The target is a Band 7 domain-containing protein from Ecdysozoa.

Target sequence: MHTISIAKYQVVQEYERALIFRLGRLKTGGIRGPGIYFRIPCIETIHKVDLRTVSFDVPVQEVLTKDSVTITVDAVVYYHVQDPLSAILKVHDYRESTRLLAATNLRTALGSRRLSAILEERGQISQAVQTALDAPTDPWGILVERIEM

Starting binder: SNYEKVSYEDLNPEEKEFADRAERELAEELRGTGYSVRIKPFRQDSDGVIRFGLNITLYDPDGNPVFADIIFLEDSEEGLEAVKEEIRRIIQ

Computed backbone of the complex, before any changes:
């Protein structure tokens, strides 16, 4: 008795790009634009990457400020994928990696400042974290657009 | 609002001194730890005022970025010391 693999079609939306791997290798033709594509189950895998701006919450639970005041700050990070190939190939899970790095940097940025500075300079802190994240996320093909606290 | 990456060859002497000092002092801070930093100079135009800064990224021994910050030249003393304190905290 043997299992029969049935091929399936996949729809790639205008706002998506796809990478199709055959037996672990990127298929000839590279990134796939919008359209309908044929995928062979068990032999081929498809990665669809949304090019639109997406957001995620960064719940900074408790942060001790430089002047030893405990605060809780919520933030939302907006990003998009600039280079789908890099996002799939150069980092294990670009969504999770971006989230973790942003959360870590935000926590650090708040912990290095006094409470008065945080309250008065919220926008400047957000811009500084955004600028700082550009260097480590560029190799992943990710652009952090803004951080809102 | 305008952020521009700058190659080391295009830096003026004061900017070069700041970048070299940061490289030297952060390398000393990281000696023997397995961690590394990458420093990228940049200029930023804020309402017609050009500011020079360094974008500093800390990498763990596995090559993952774990911390990033920027230091402007006008804040070089305080900024560099703050980055050193954070590095010490992270490596602990």
């Amino acid at each position: 008795m043997h299992t029969i693999s049935i091929a399936k079609y996949q729809v790639v939306q205008e706002y998506e790009r796809a990478l199709i791997f055959r037996l672990g290798r990127l298929k000839t033709g590279g990134i796939r634009g919008p359209g309908i594509y044929f995928r062979i189950p068990c032999i081929e895998t498809i990665h669809k990457v949304d090019l639109r701006t997406v957001s995620f919450d960064v719940p900074v639970q408790e942060v001790l400020t430089k002047d030893s005041v405990t605060i809780t700050v919520d933030a939302v990070v907006y990003y998009h994928v600039q280079d789908p190939l890099s996002a799939i190939l150069k980092v294990h899970d670009y969504r999770e990696s971006t989230r973790l790095l942003a959360a870590t940097n935000l926590r650090t940025a708040l912990g290095s400042r006094r409470l008065s500075a945080i309250l008065e300079e919220r926008g400047q802190i957000s811009q500084a974290v955004q600028t700082a994240l550009d260097a480590p996320t560029d190799p992943w093909g990710i652009l952090v657009e803004r951080i809102e606290m | 609002s305008n952020y521009e990456k700058v190659s080391y060859e295009d830096l003026n002497p004061e900017e070069k001194e700041f970048a070299d000092r940061a490289e030297r002092e952060l390398a000393e801070e990281l000696r023997g730890t397995g961690y590394s930093v990458r420093i990228k100079p940049f200029r930023q135009d804020s309402d017609g005022v050009i500011r020079f800064g360094l974008n500093i990224t800390l990498y763990d021994p596995d090559g993952n970025p774990v911390f990033a910050d920027i230091i402007f030249l006008e804040d070089s003393e305080e900024g560099l010391e703050a980055v050193k304190e954070e590095i010490r905290r992270i490596i602990q």

All structures and outcomes here come from a structure prediction model, and real binding may differ.

## Round 1

Q: On the binder's fourth strand, A68 packs against target A132 and P136 and makes a backbone hydrogen bond to target N105, while I70 rests on target A128, T131 and A132. What do A68S and I70V do together?

A: The variant is predicted to bind much more weakly, with no reliable pose. Serine adds polarity and valine removes bulk, and either could disturb this largely nonpolar patch.

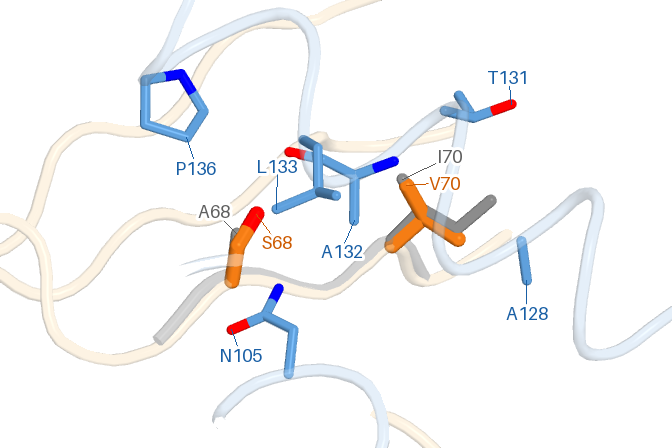
A68S and I70V overlaid on the earlier pose near target N105, A128, T131, A132 and P136, with old side chains gray, new ones orange and target residues blue. Only one of the repeated predictions is pictured each time, with dashes for its possible hydrogen bonds; the text goes by what most predictions agree on, which may be fewer bonds.

## Round 2

Q: Binder V66, on the same strand, grazes target L101, T104 and N105. How does V66I fare?

A: It is expected to enhance affinity and becomes the current lead. I66 only brushes target L101 and T104, so the contacts offer no clear explanation.

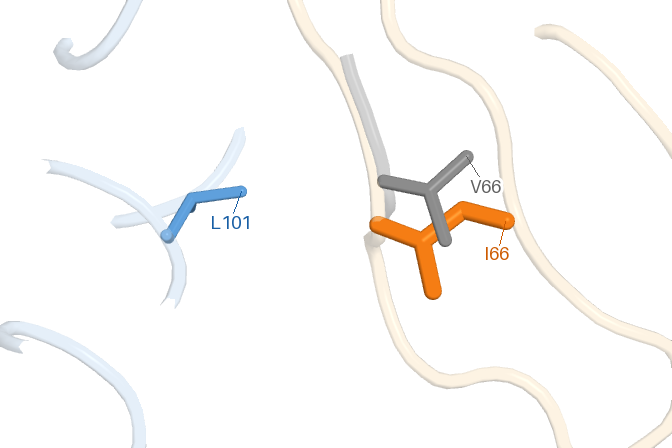
V66I beside target L101.

## Round 3

Q: T57, on the binder's third strand, packs against target P136. What follows from T57Y?

A: The design falls far behind in the prediction and has no dependable placement. A tyrosine ring may be too large for the space threonine occupies.

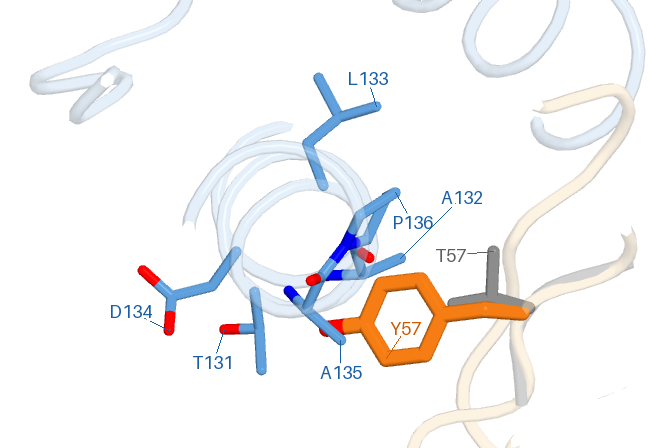
T57Y overlaid on the earlier pose, near target T131 through P136.

## Round 4

Q: Binder I70 lies against target A128, T131 and A132. What does I70V do alone?

A: It is expected to reduce affinity sharply, and no convincing complex forms. Valine is just one carbon smaller, which suggests that the fit depends on isoleucine's reach. This mutation could account for round 1, leaving the effect of A68S unknown.

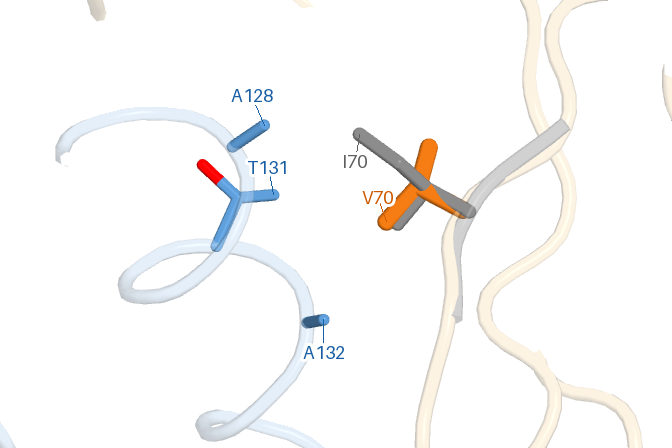
I70V beside target A128, T131 and A132.

## Round 5

Q: Binder A68 sits on target A132 and P136, its backbone bonded to target N105, and binder D69 lightly touches target N105 and A132. What about A68T with D69L?

A: Much weaker binding is predicted, with an uncertain pose. Threonine may crowd the alanine's site, or leucine may suit its polar neighbour on the target poorly.

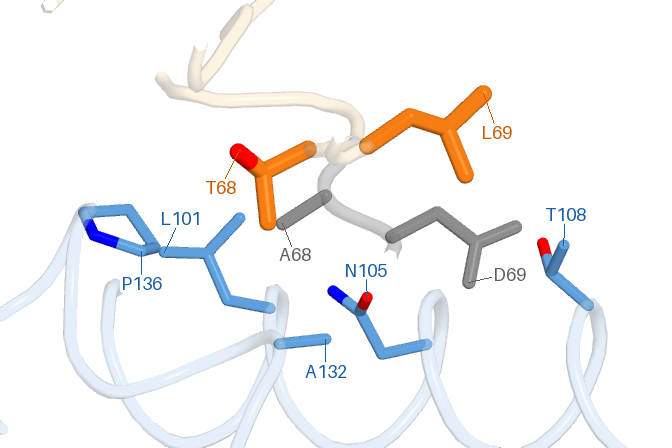
A68T and D69L near target L101, N105, T108, A132 and P136.

## Round 6

Q: D69N replaces the binder aspartate that skims target N105 and A132 with a neutral amide. What is the effect?

A: Predicted affinity is about the same, so the current lead stays. N69 just reaches target A132, and the charge here appears to matter little.

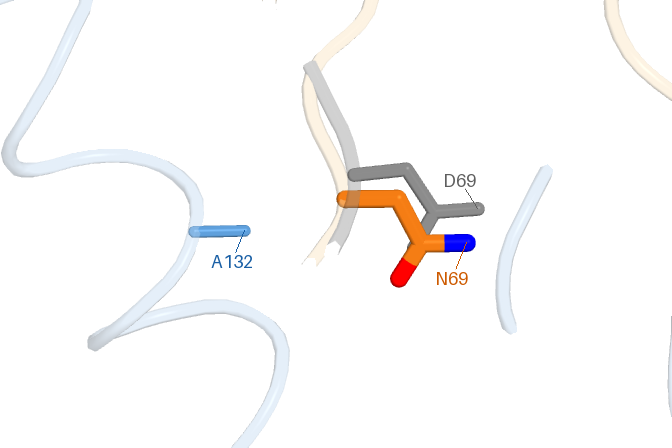
D69N beside target A132.

## Round 7

Q: Binder F67 packs on target T108, as does E86 from the second helix, which also hydrogen-bonds to it. Binder D69 grazes target N105 and A132. How do F67Y, D69N and E86D fare together?

A: They come out ahead in the prediction, and all are kept. Y67 and D86 still pack on target T108, though position 86 loses its hydrogen bond. N69 brushes target A132, and binder S1 gains a hydrogen bond to target Q127. Since D69N alone was neutral, the benefit probably involves one or both of the others.

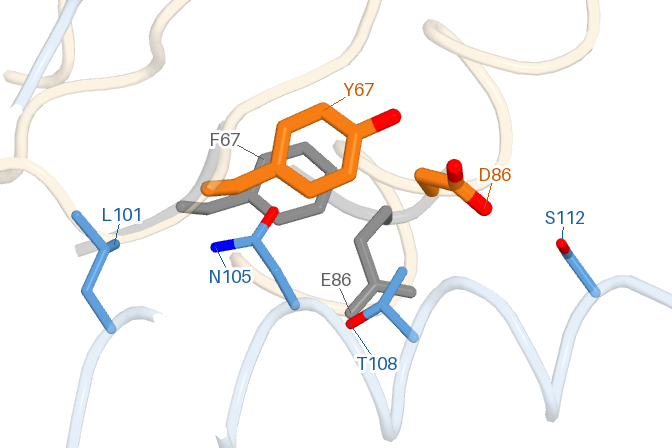
F67Y and E86D near target L101, N105, T108 and S112.

## Round 8

Q: In the current lead, I70 still covers target A128, T131 and A132. What does I70V do in this setting?

A: The variant is predicted to bind far more weakly. V70 keeps target T131 and A132 but misses A128, and binder K5 loses its salt bridge to target D134. The smaller side chain probably fills the site less well.

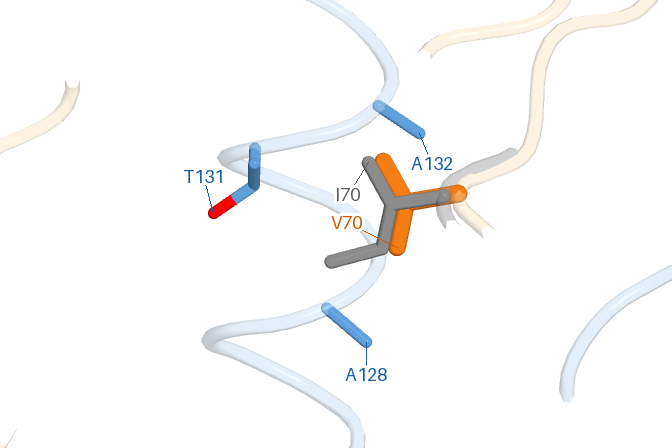
I70V against target A128, T131 and A132.

## Round 9

Q: I70K puts a long, charged binder side chain where isoleucine meets target A128, T131 and A132. What happens?

A: A steep drop in affinity is expected. K70 packs only on target T131. Binder S1 loses its bond to target Q127, binder Y3 its packing on target T131, and binder K5 its bridge to target D134. Length alone seems insufficient, as this alanine-rich surface offers little to satisfy a charge.

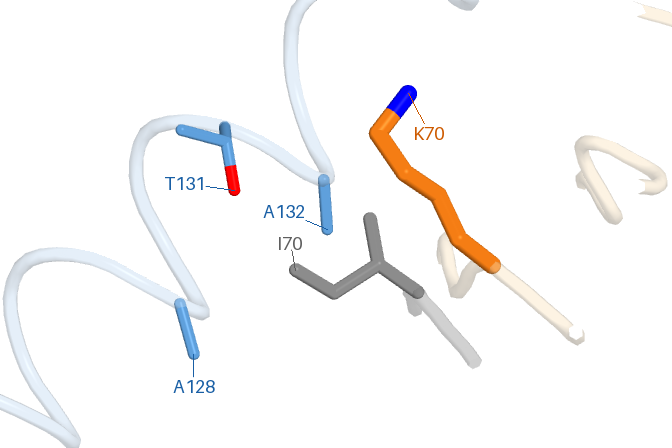
I70K near target A128, T131 and A132.

## Round 10

Q: Binder N12, in a loop, has no lasting contact with the target, and K40, on the second strand, grazes target A135. What comes of N12S with K40Q?

A: The pair is predicted to bind more tightly and joins the current lead. Neither position gains a contact, but binder N55 shifts its hydrogen bonding from the backbone of target T131 to that of A132 and A135. The benefit may be indirect. The bridge from binder K5 to target D134 and the packing of binder I70 on target A128 both disappear, so neither seems essential in itself.

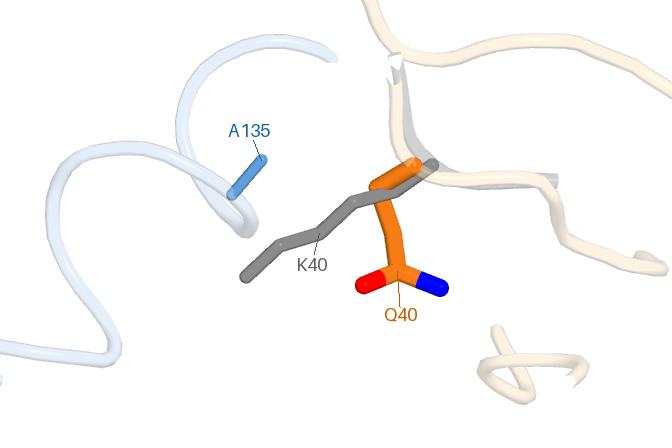
K40Q beside target A135.

## Round 11

Q: On the binder, first-strand Y3 packs on target T131 and D134, second-strand Q44 hydrogen-bonds to target T131, and I66 lightly meets target L101, T104 and N105. What do Y3F, Q44R and I66L do?

A: In the prediction they land far behind. F3 keeps only target D134, R44 merely brushes target Q127 and T131, and L66 makes the same light contacts as isoleucine. A looser hold on target T131 is a plausible cause, though no single mutation can be blamed.

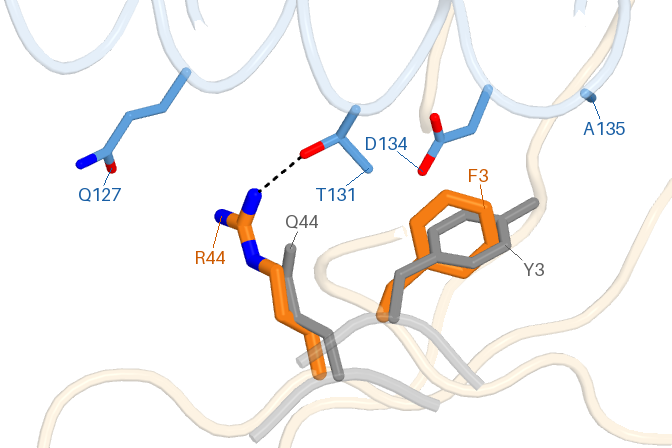
Y3F and Q44R near target Q127, T131, D134 and A135.

## Round 12

Q: Binder Y67 and D86 both pack on target T108. How does the design respond to Y67F with D86N?

A: The pair is expected to reduce affinity. Both new residues still meet target T108, while binder N55 trades its backbone partner from target A135 to T131. The tyrosine hydroxyl or the aspartate charge may be useful, but the contacts do not say which.

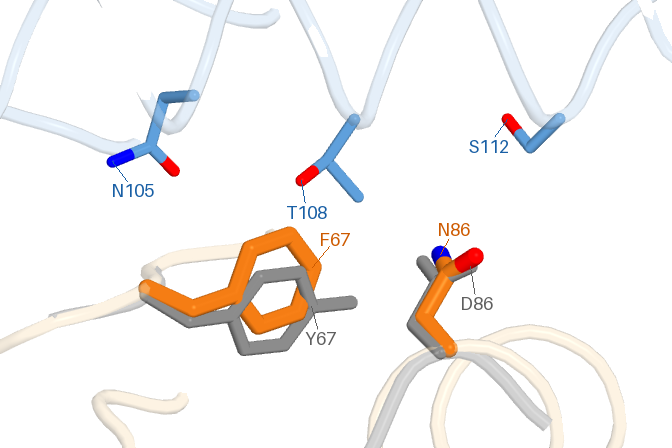
Y67F and D86N near target N105, T108 and S112.

## Round 13

Q: Binder P65, in a loop, nestles against target P136 and W140, and R89, on the second helix, skims target G111 and S112. What is the result of P65W with R89Y?

A: The binder is predicted to bind much more weakly, in a different pose. W65 now lies against target R17, and Y89 has no stable contact. Tryptophan may be too bulky for the proline's site, although R89Y could contribute.

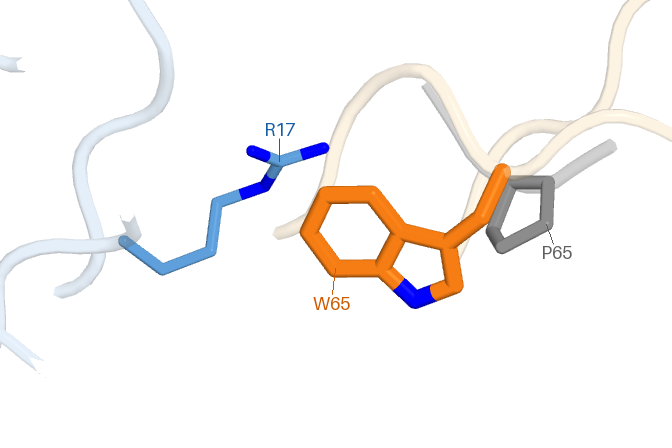
P65W near target R17, with the old binder overlaid on the new pose.

## Round 14

Q: Binder K5, on the first strand, forms a salt bridge with target D138. Binder P65 packs on target P136 and W140, and I90, on the second helix, grazes target T108. How do K5Q, P65A and I90V fare?

A: Predicted affinity drops steeply, and the pose becomes unreliable. Glutamine cannot form the salt bridge, alanine lacks proline's rigid ring, and valine trims a marginal contact. Any of these could share the cost.

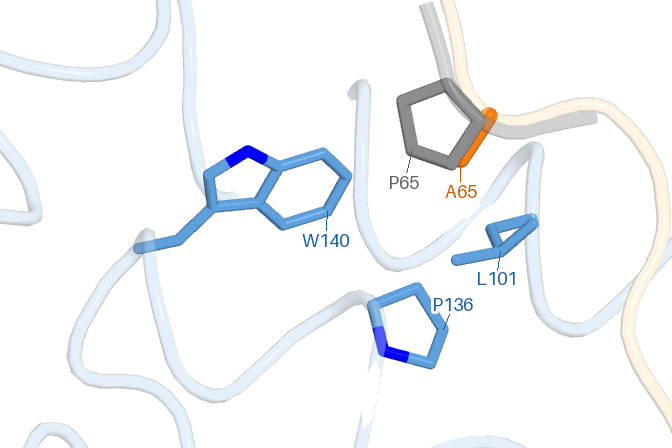
P65A overlaid on the earlier pose, near target L101, P136 and W140.

## Round 15

Q: On the binder's third strand, N55 packs on target A132 and A135 and hydrogen-bonds to their backbone, while Y59 just reaches target P136. What do N55D and Y59K bring?

A: They come out far behind in the prediction, without a trustworthy pose. Aspartate cannot donate hydrogen bonds to backbone carbonyls as asparagine can, and it brings negative charge near target D134. That is a likely reason, but Y59K is not tested separately.

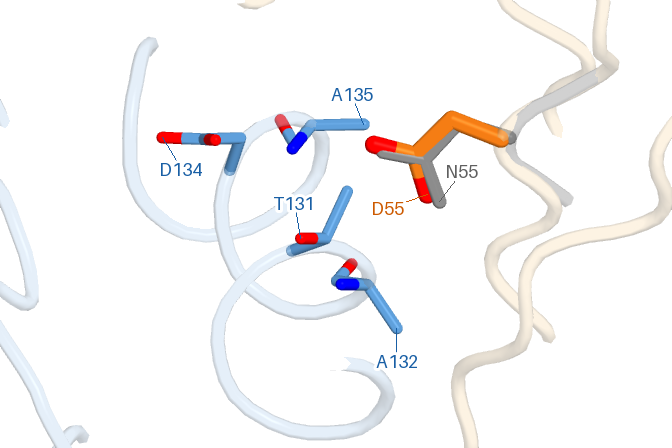
N55D overlaid on the earlier pose, near target T131, A132, D134 and A135.

## Round 16

Q: The ring of binder Y67 rests on target T108. What does Y67R do?

A: It is expected to reduce affinity greatly. R67 packs on target T108 and even hydrogen-bonds to it, but binder D86 loses its packing there. Binder N55 switches from target A135 to T131, and binder I70 regains target A128. The site seems to prefer an aromatic ring to a flexible, charged chain.

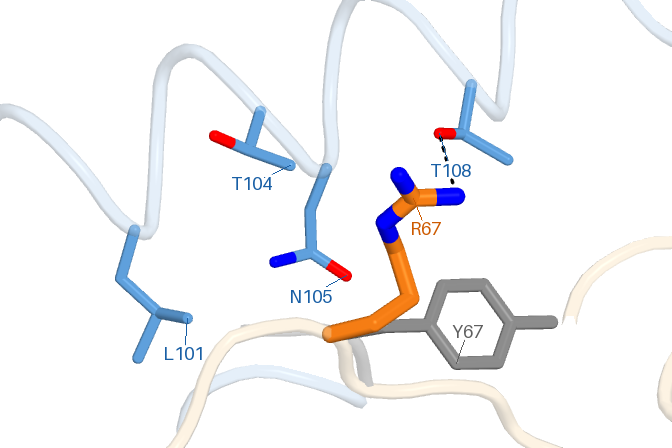
Y67R near target L101, T104, N105 and T108.

## Round 17

Q: Binder T57 packs on target P136, binder N69 brushes target A132, and binder I70 rests on target T131 and A132. What about T57F, N69I and I70V together?

A: Far weaker binding is predicted, and no credible pose emerges. I70V and a ring at position 57 were each costly alone, so they probably explain this without any help from N69I.

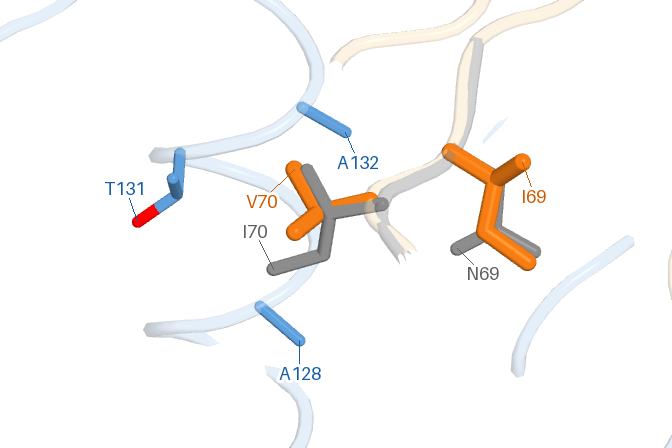
N69I and I70V near target A128, T131 and A132.

## What the predictions favor

The best design is the lead from round 10, carrying N12S, K40Q, V66I, F67Y, D69N and E86D. It is predicted to bind much more tightly than the starting binder, with a confidently modelled interface.

Final binder: SNYEKVSYEDLSPEEKEFADRAERELAEELRGTGYSVRIQPFRQDSDGVIRFGLNITLYDPDGNPIYANIIFLEDSEEGLEAVKEDIRRIIQ

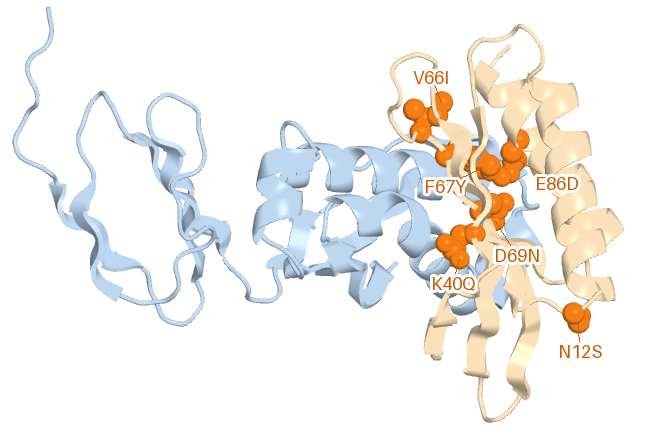
The final complex, with the target pale blue, the binder pale orange and side chains that differ from the start as orange spheres.

The predictions favor binder strands fitted closely against the target's helices. Over target T131, A132 and P136, the clearest preferences are isoleucine at binder position 70, rather than valine or lysine, and a compact residue such as threonine at 57, rather than an aromatic ring. Binder A68, with its backbone bond to target N105, and binder P65, against target P136 and W140, also look worth keeping, though they were only changed alongside other residues.

Near target L101 and T108, the predictions favor isoleucine over valine at binder position 66, and tyrosine at 67 together with aspartate at 86. Arginine at 67 is best avoided, while 69 accepts aspartate or asparagine.

The remaining binder contacts are largely polar, and none was tested alone. The amide of N55 bonds to the backbone of target A132 and A135, Y3 and Q44 hold target T131, S1 reaches target Q127, and K5 pairs with target D138. Overall, the predictions favor preserving these partners and keeping extra bulk and new charges out of the closely packed centre.